# Designing a nanobody against a bacterial cofactor biosynthesis protein

The target was a bacterial protein containing a dinitrogenase iron-molybdenum cofactor biosynthesis domain, and the binder was a 115-residue nanobody.

Target sequence: MKIAVPLFGDRVSPHFGASSRILVIEALEGRMIHRGILHTGRGDGWQLARHLAALEIDVLVCNGIQRKHKEWLRHRGIEVLDNRRGAAEDLVTAFIISGR

Starting design: QVQLVESGGGLVQAGGSLRLSCAASGFTFPIRYMYWYRQAPGKEREWVAAIRTSNGRTEYADSVKGRFTISRDNAKNTVYLQMNSLKPEDTAVYYCYVYQGGNYWGQGTQVTVSA

A model of the two together, with the target as the first chain:
């Protein structure tokens, strides 16, 4: 399972479309097996959404996201866990343990 | 030993074209996706293009869409980046990347676009 978090520093970005950096974590059987930080470059929410789809992200953990981007991602099989705040790696660790 | 080897970079005038290659070797599994990233001097490495090797589905960053085309030769485990209508802002080191069982980067090939 691949989990992505749009970053602002080491925290979840306040707005999905404003981030140019993505934390990507691959988890297997309840443990993190791979970690990377990938750059989308300066762009809008559509470029980030297409980049996430190209990375085969299963779950997006984010804070604010416009409905249009959220629906587009969901249509492509990406689960969107929005309204999340705090240190990005802590949120992913909590998700891997609990599924929430 | 896993390797990704880029080639085809060079110096070209604005408006010109180049074709980059990335040959993959040493992987013990079929590669599902191959990616191009680039890094301009003093900037972060950024996504350019992706291809799914099984069906040829492609995605592009907005800055290159319509000008660059990623393609594949599965028999050679090679992907290509055809870069047309090059601009000075395309000047960068171009990297091939695989995210499958780990993070695998090539060593990069320099592309320089003069005004």
């Amino acid at each position: 399972m691949k989990i992505a978090v749009p970053l602002f520093g080491d925290r979840v970005s306040p707005h999905f479309g404003a981030s140019s950096r993505i934390l990507v974590i691959e988890a297997l059987e309840g443990r993190m097996i791979h970690r990377g930080i990938l750059h989308t470059g300066r762009g809008d929410g559509w470029q980030l959404a297409r980049h996430l789809a190209a990375l085969e992200i299963d779950v997006l953990v984010c804070n604010g996201i416009q409905r249009k981007h959220k629906e587009w991602l969901r249509h492509r099989g990406i689960e969107v866990l929005d309204n999340r705040r705090g240190a990005a790696e802590d949120l992913v660790t909590a998700f891997i343990i609990s599924g929430r | 030993q896993v390797q990704l080897v880029e080639s085809g970079g060079g110096l070209v005038q604005a408006g010109g074209s180049l074709r980059l290659s990335c040959a993959a070797s040493g992987f013990t599994f079929p590669i599902r996706y191959m990616y191009w990233y680039r890094q301009a001097p003093g900037k972060e490495r950024e996504w350019v293009a992706a291809i799914r090797t099984s069906n040829g589905r492609t995605e592009y960053a907005d800055s290159v869409k319509g000008r660059f085309t990623i393609s594949r030769d599965n028999a050679k485990n090679t992907v290509y980046l055809q870069m047309n209508s090059l601009k000075p802002e395309d000047t960068a080191v171009y990297y091939c990347y695989v995210y499958q069982g780990g993070n695998y980067w090539g060593q990069g090939t320099q592309v320089t676009v003069s005004a």

Every structure and binding outcome here was a computational prediction, and none came from an assay. Residues are numbered sequentially along each chain, not by an antibody scheme.

The starting design lay across a helix and the neighbouring strands of the target, using both its framework and its binding loops, the CDRs. CDR1 and CDR2 met the target's Ala54, Leu55 and Glu56. Framework residues Tyr37 and Trp47 rested against target His51, while CDR3 reached the strand residues Lys2, Val24, His34 and Leu38.

## 1. Asparagine 103 to proline

Binder Asn103, in CDR3, formed a hydrogen bond to the backbone of target Arg35. With proline in its place, the binder was predicted to underperform the starting design.

No reliable pose emerged for this mutant. Proline cannot donate a hydrogen bond and restricts the backbone, either of which may have mattered here.

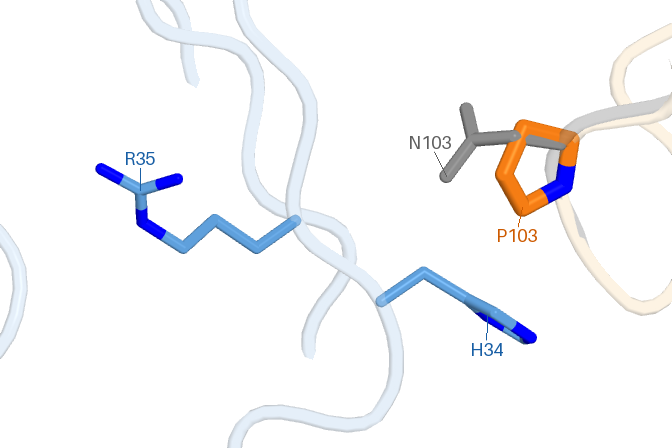
Asparagine 103 to proline, overlaid on the earlier pose near target His34 and Arg35, with the old side chain gray, the new one orange and target residues blue. The close-ups each come from a single predicted structure, whose polar contacts are dashed; the text counts only contacts that most of the models share.

## 2. Tyrosine 35 to leucine

In CDR1, Tyr35 packed against target Ala54 and Leu55 and hydrogen-bonded to the Ala54 backbone. In the leucine mutant, predicted recognition of the target was far better, and this became the best design so far.

Leu35 gave up the hydrogen bond but still touched Leu55. In CDR3, Tyr99 gained a hydrogen bond to the backbone of target Glu26, while Gly101 lost one to target His34. A smaller hydrophobic side chain probably fitted this nonpolar patch better, letting the binder settle differently.

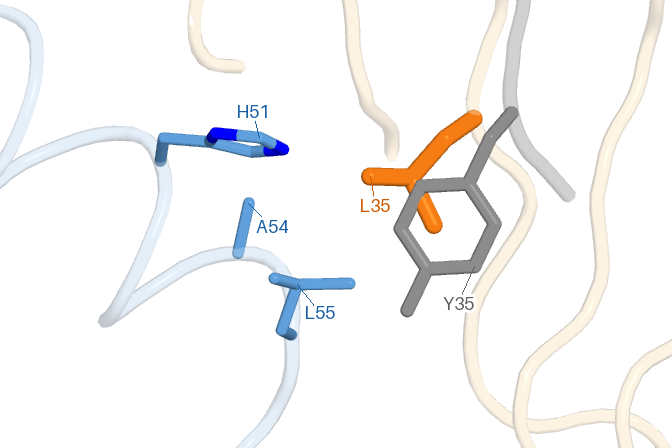
Tyrosine 35 to leucine, with target His51, Ala54 and Leu55.

## 3. Glutamate 59 to glutamine

Glu59, in CDR2, now lay against target Arg50. With glutamine substituted, predicted binding fell far below that of the best design so far.

The mutant could not be placed on the target with confidence. Glutamine is nearly the same shape as glutamate but neutral, which suggested that negative charge mattered beside the arginine.

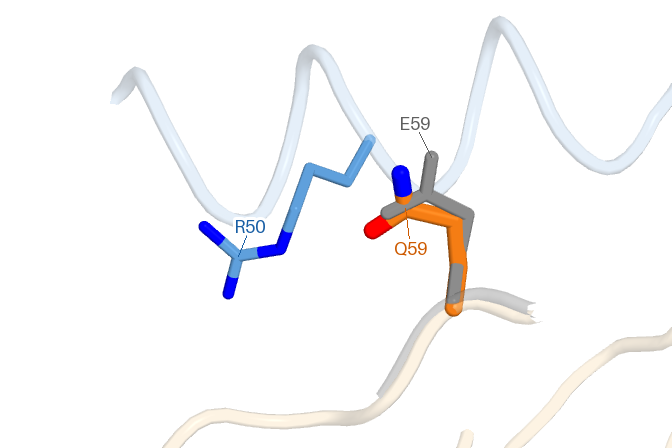
Glutamate 59 to glutamine, overlaid on the earlier pose beside target Arg50.

## 4. Tyrosine 33 to asparagine

Tyr33, in CDR1, rested against target Glu56. Modelled binding by the asparagine mutant surpassed that of the best design so far, and the mutation was carried forward alongside Leu35.

Asn33 kept the packing and added a hydrogen bond to Glu56. Binder Tyr99 also exchanged its contact with target His34 for one with Leu55. The short amide seemed a better partner for the glutamate than the bulky ring had been.

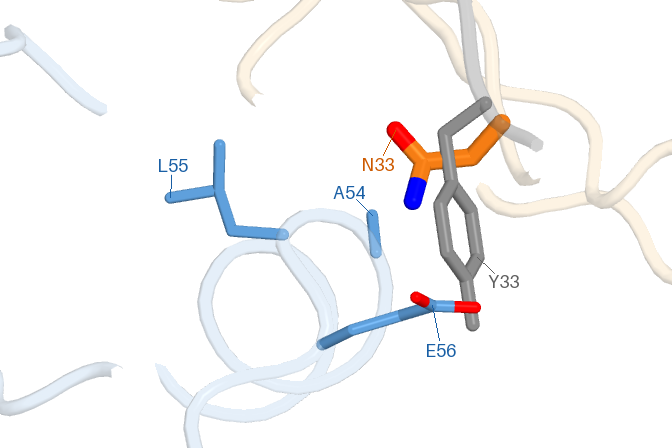
Tyrosine 33 to asparagine, with target Ala54, Leu55 and Glu56.

## 5. Glycine 102 to tyrosine

Gly102, in CDR3, only grazed target Glu26 and His34. Predicted affinity for the tyrosine mutant went down relative to the best design so far.

The ring merely brushed His34, and binder Tyr99 lost its packing on target Leu55. Glycine permits backbone shapes that other residues resist, so the loop may have been strained for little return.

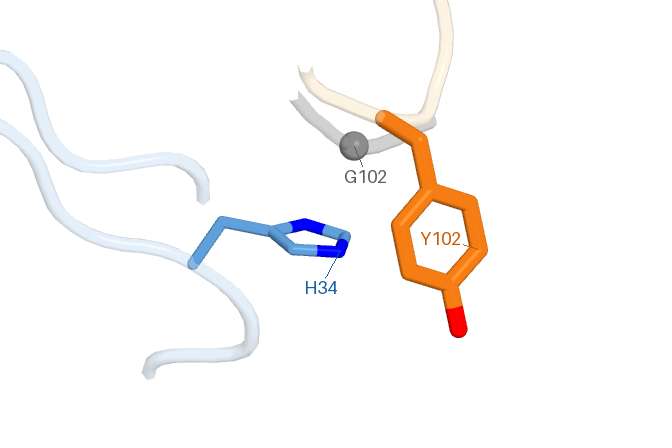
Glycine 102 to tyrosine, with target His34.

## 6. Arginine 32 to lysine

Arg32, in CDR1, packed on target Glu56 and formed a salt bridge with it. According to the structural model, lysine left binding essentially unaffected, and the mutation was not adopted.

Lys32 made only slight contact with Glu56, while binder Asn103 regained its hydrogen bond to the backbone of target Arg35. The salt bridge apparently contributed little, or its loss was offset.

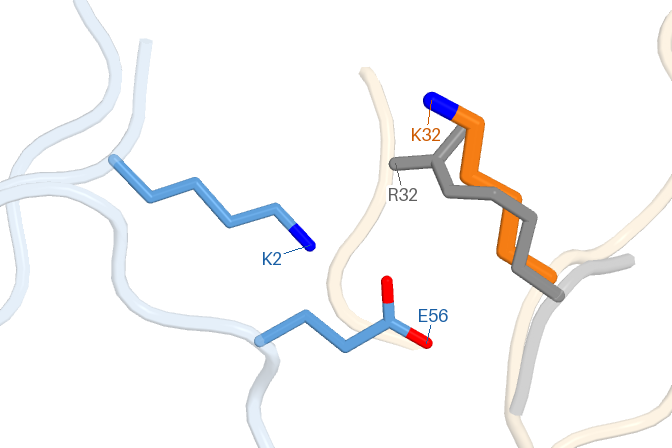
Arginine 32 to lysine, with target Lys2 and Glu56.

## 7. Glycine 102 to isoleucine

This mutation again replaced the CDR3 glycine that skimmed target Glu26 and His34. Carrying isoleucine, the binder was expected to underperform the best design so far.

Ile102 did pack on His34, but binder Tyr99 again left target Leu55. Since an aromatic and a branched side chain had both fared worse, the likely cost was the loss of glycine's small size or flexibility.

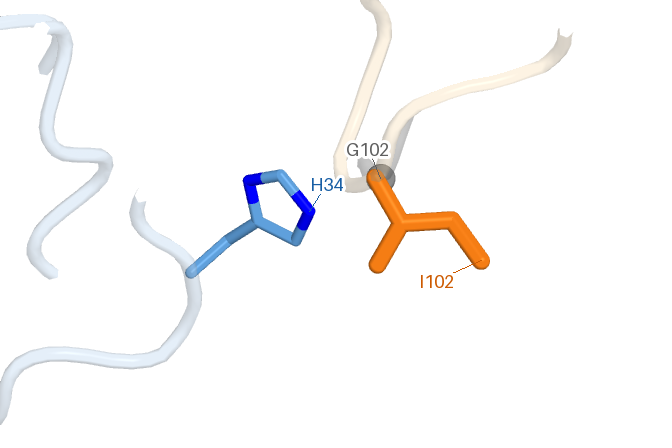
Glycine 102 to isoleucine, with target His34.

## 8. Tyrosine 97 to aspartate

Tyr97, at the base of CDR3, packed against target Leu38. In the aspartate mutant, computed recognition was far poorer than in the best design so far.

Asp97 found no stable partner. Binder Tyr37 also lost target Leu38, Arg32 lost its salt bridge to target Glu56, and Tyr99 lost its hydrogen bond to the backbone of target Glu26. Putting a short, charged group against a hydrophobic patch seemed to loosen the wider interface.

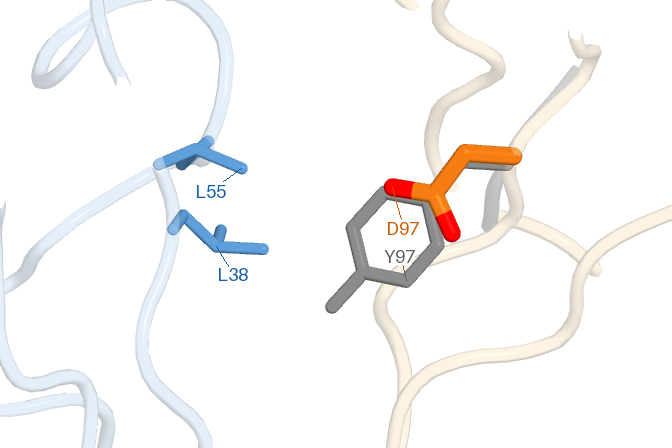
Tyrosine 97 to aspartate, with target Leu38 and Leu55.

## 9. Alanine 50 to tyrosine

Binder Ala50, in CDR2, lightly touched target Ala54. With tyrosine there, predicted binding was reduced compared with the best design so far.

Tyr50 packed on Ala54, but the framework lost the hydrogen bond from Glu44 to target His39 and the packing of Trp47 on target Thr40. The large ring may have acted as a wedge, making a local contact while shifting others apart.

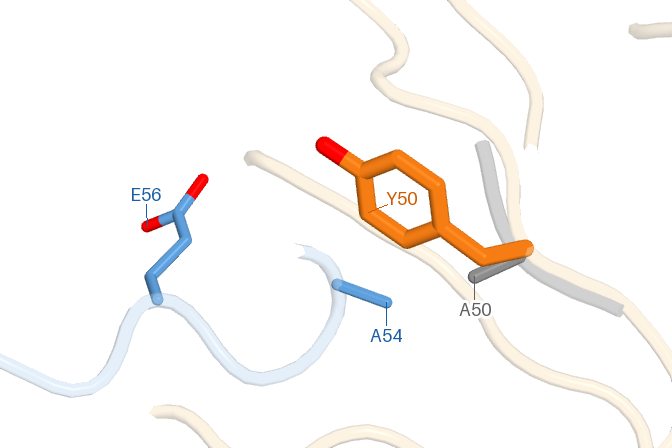
Alanine 50 to tyrosine, with target Ala54 and Glu56.

## 10. Tyrosine 99 to glutamate

Tyr99, in CDR3, packed on target Lys2, Val24 and Leu55, and made hydrogen bonds involving the backbone with Lys2 and Glu26. Modelled binding by the glutamate mutant trailed far behind that of the best design so far.

No dependable pose was found. Although glutamate might in principle pair with Lys2, it probably could not replace the ring's broad nonpolar surface, and it may have been repelled by Glu26.

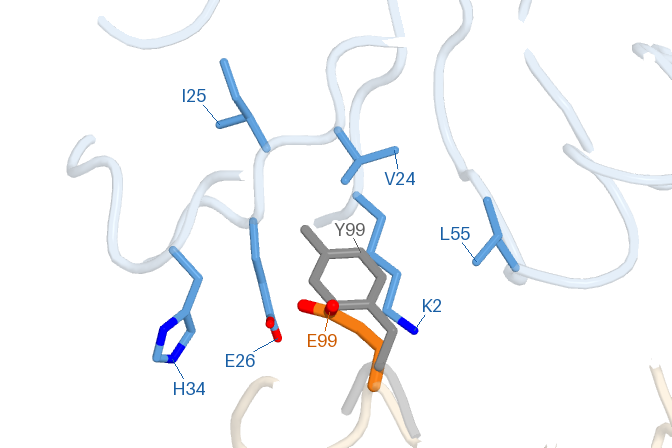
Tyrosine 99 to glutamate, overlaid on the earlier pose among target Lys2, Val24, Ile25, Glu26, His34 and Leu55.

## 11. Glutamate 59 to valine

Binder Glu59 still packed on target Arg50. With valine substituted, predicted affinity dropped below that of the best design so far.

Val59 only brushed target Arg50 and Ala54, although binder Asp62 gained packing on target Gln47. Like glutamine, valine removed the negative charge, which was the likely shared cause. The contacts did not explain why valine cost less.

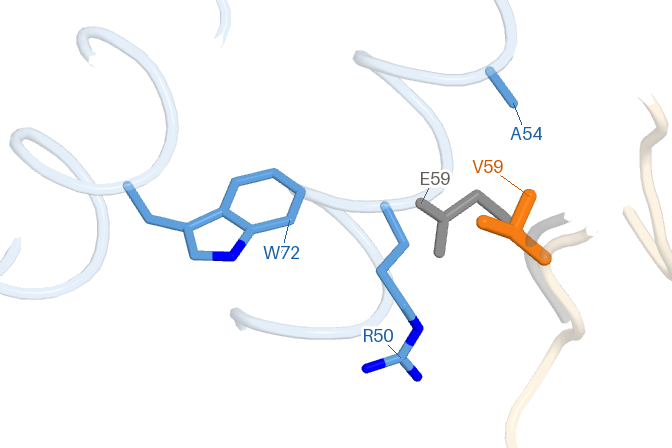
Glutamate 59 to valine, with target Arg50, Ala54 and Trp72.

## 12. Tyrosine 97 to arginine

This mutation again removed the binder ring that covered target Leu38. According to the structural model, arginine sharply decreased binding relative to the best design so far.

The mutant's placement was too uncertain to assign contacts. With charges of both signs faring badly, the position appeared to need an uncharged, largely hydrophobic side chain.

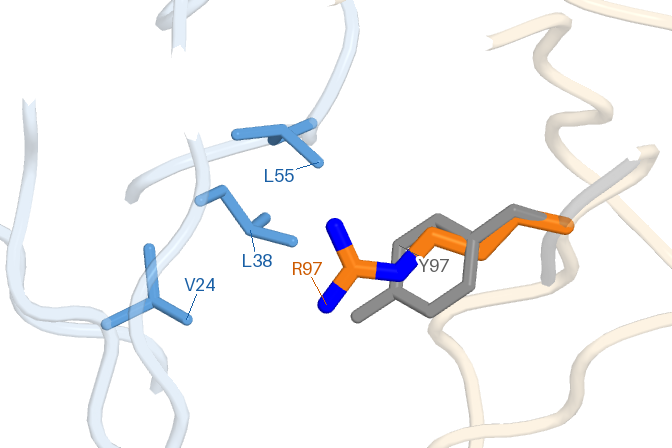
Tyrosine 97 to arginine, overlaid on the earlier pose near target Val24, Leu38 and Leu55.

## 13. Asparagine 33 to arginine

Binder Asn33 packed on target Glu56 and hydrogen-bonded to it. The arginine mutant was predicted to fall short of the best design so far.

Arg33 formed a salt bridge with Glu56, packed on it and on target Leu55, and hydrogen-bonded to the backbone of target Ala54 and Leu55. However, it also brought positive charge close to target Lys2. That repulsion, or the bulk it shared with the original tyrosine, may have outweighed the added contacts.

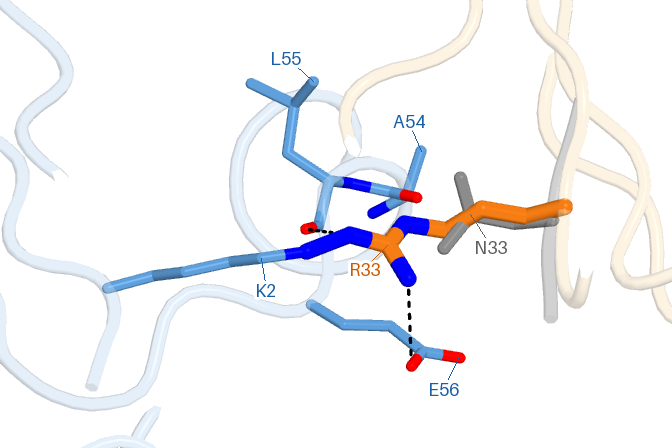
Asparagine 33 to arginine, with target Lys2, Ala54, Leu55 and Glu56.

## 14. Arginine 32 to isoleucine

Binder Arg32 still held its packing and salt bridge with target Glu56. In the isoleucine mutant, predicted recognition was about the same as in the best design so far, so arginine stayed.

Ile32 packed on Glu56 without any charge pairing, which again suggested that this salt bridge was dispensable. Binder Tyr99 lost target Leu55 at no evident cost, so that loss alone probably did not explain the results at position 102.

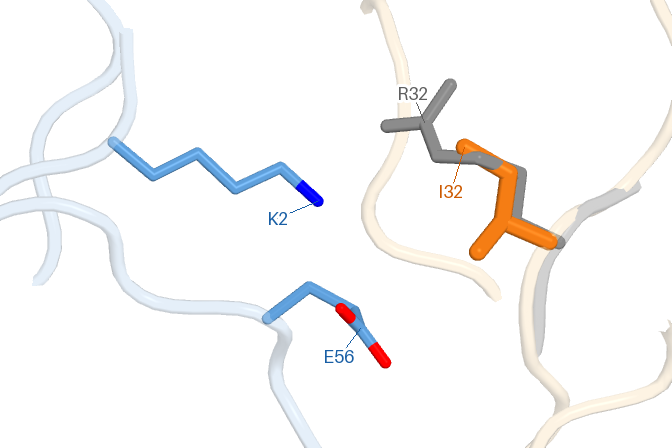
Arginine 32 to isoleucine, with target Lys2 and Glu56.

## 15. Glutamate 59 to aspartate

This mutation shortened the acidic CDR2 side chain lying against target Arg50. With aspartate in place, predicted binding was maintained, and the best design so far was left unchanged.

Asp59 also packed on Arg50. Set beside glutamine and valine, this suggested that charge mattered more than length, even though neither acid was modelled in a salt bridge.

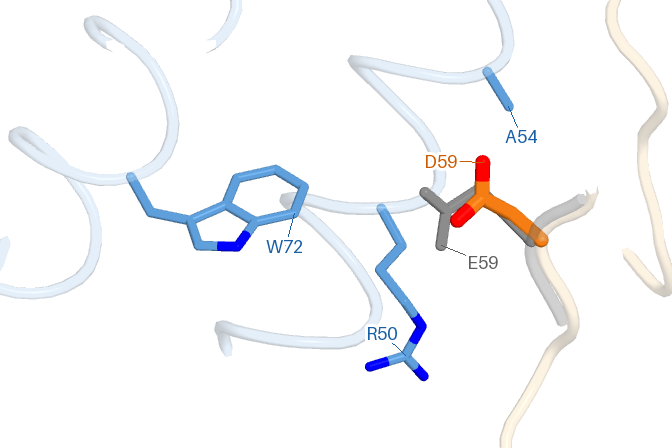
Glutamate 59 to aspartate, with target Arg50, Ala54 and Trp72.

## 16. Leucine 35 to proline

Binder Leu35 by now packed on both Ala54 and Leu55 of the target. Computed binding by the proline mutant lagged far behind that of the best design so far.

Pro35 kept no lasting contact. The binder also lost the hydrogen bond from Glu44 to target His39 and the salt bridge from Arg52 to target Glu56, though Asn103 bonded to the backbone of target Arg35. Proline was probably too short to reach the patch and may have distorted its own strand.

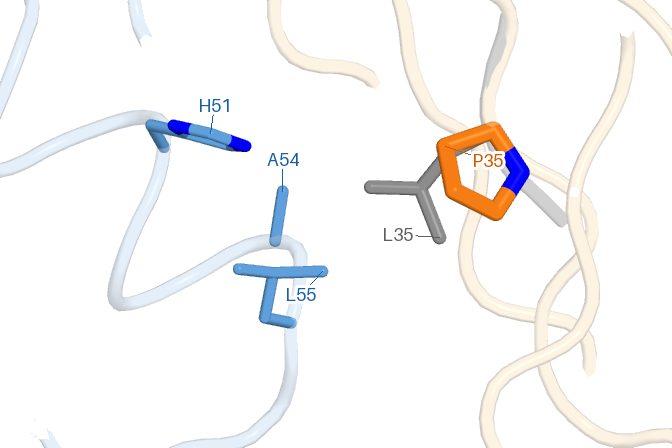
Leucine 35 to proline, with target His51, Ala54 and Leu55.

## 17. Asparagine 103 to proline

The first mutation was repeated, now in a binder carrying Asn33 and Leu35, where Asn103 only skimmed target His34 and Arg35. Predicted affinity went up, and this mutant became the best design so far.

Pro103 packed on His34, and binder Tyr99 gained packing and a hydrogen bond with the same histidine. Tyr99 left target Leu55, and binder Glu44 lost its hydrogen bond to target His39. Unlike in the starting design, Asn103 had no steady hydrogen bond to sacrifice, so proline may have steadied the loop at little cost. The same mutation thus had opposite predicted effects in different backgrounds.

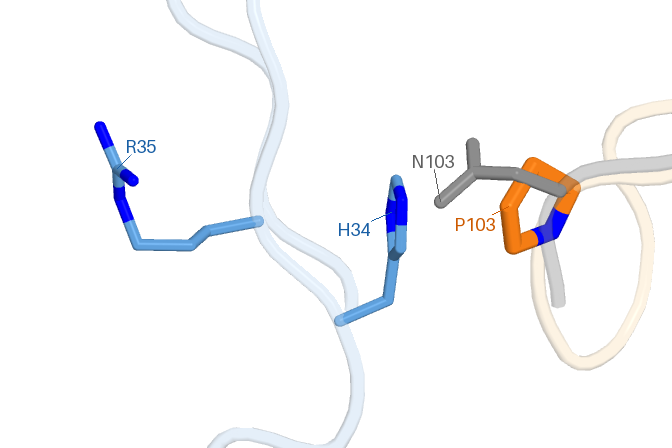
Asparagine 103 to proline, with target His34 and Arg35.

## 18. Leucine 35 to tyrosine

This mutation restored the original residue where binder Leu35 packed on target Ala54 and Leu55. According to the structural model, it greatly decreased binding relative to the best design so far.

Tyr35 kept the packing and recovered its hydrogen bond to the Ala54 backbone. However, binder Asn33 lost its packing on target Glu56. Binder Tyr99 gained a hydrogen bond to target Glu26 but lost its backbone hydrogen bond with Lys2 and its packing on Val24. The larger ring probably kept its neighbours from seating well.

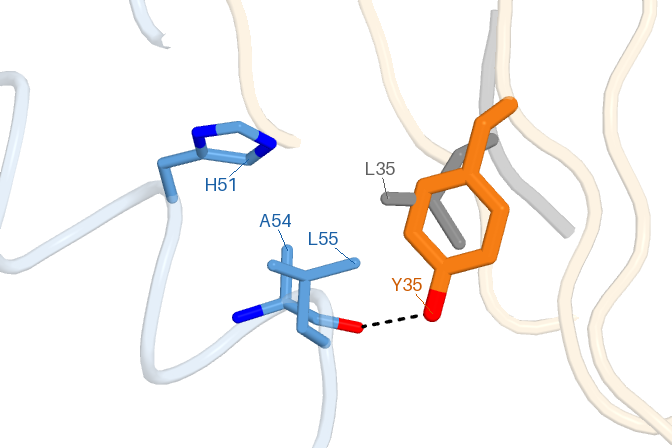
Leucine 35 to tyrosine, with target His51, Ala54 and Leu55.

## What this target wanted from a binder

The best design overall came from mutant 17 and combined tyrosine 33 to asparagine, tyrosine 35 to leucine and asparagine 103 to proline. Its interface was modelled with confidence, and its predicted binding was far better than that of the starting design.

Final design: QVQLVESGGGLVQAGGSLRLSCAASGFTFPIRNMLWYRQAPGKEREWVAAIRTSNGRTEYADSVKGRFTISRDNAKNTVYLQMNSLKPEDTAVYYCYVYQGGPYWGQGTQVTVSA

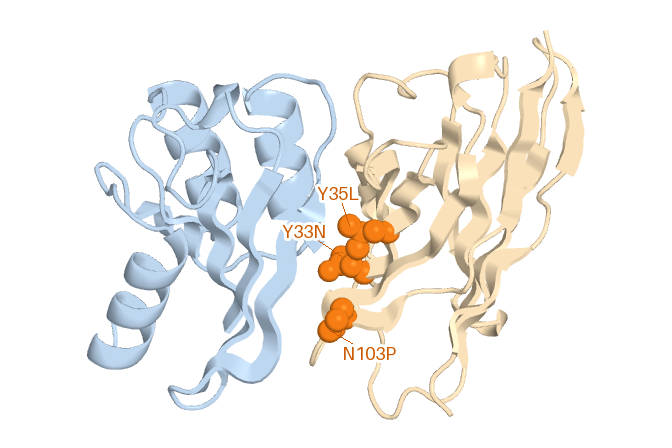
The final complex, with the target pale blue, the binder pale orange and the side chains that differ from the start as orange spheres.

The predictions favored well-fitted hydrophobic contacts: binder Leu35 on target Ala54 and Leu55, Tyr97 on target Leu38, and Tyr99 across target Lys2, Val24 and His34. Around these, they favored a small, neutral hydrogen-bonding residue at binder position 33 beside target Glu56, and an acid at 59 beside target Arg50. Proline at 103, against target His34, helped only after the CDR1 changes, while position 32 tolerated both replacements tried. Framework residues Tyr37, Trp47 and Trp105 also lay in the interface, but their importance went untested.

The predictions argued against charge at binder positions 97 and 99, neutral residues at 59, tyrosine or proline at 35, and bulk at 33, 50 and 102. An added contact was often no improvement, especially when neighbouring contacts were lost in exchange.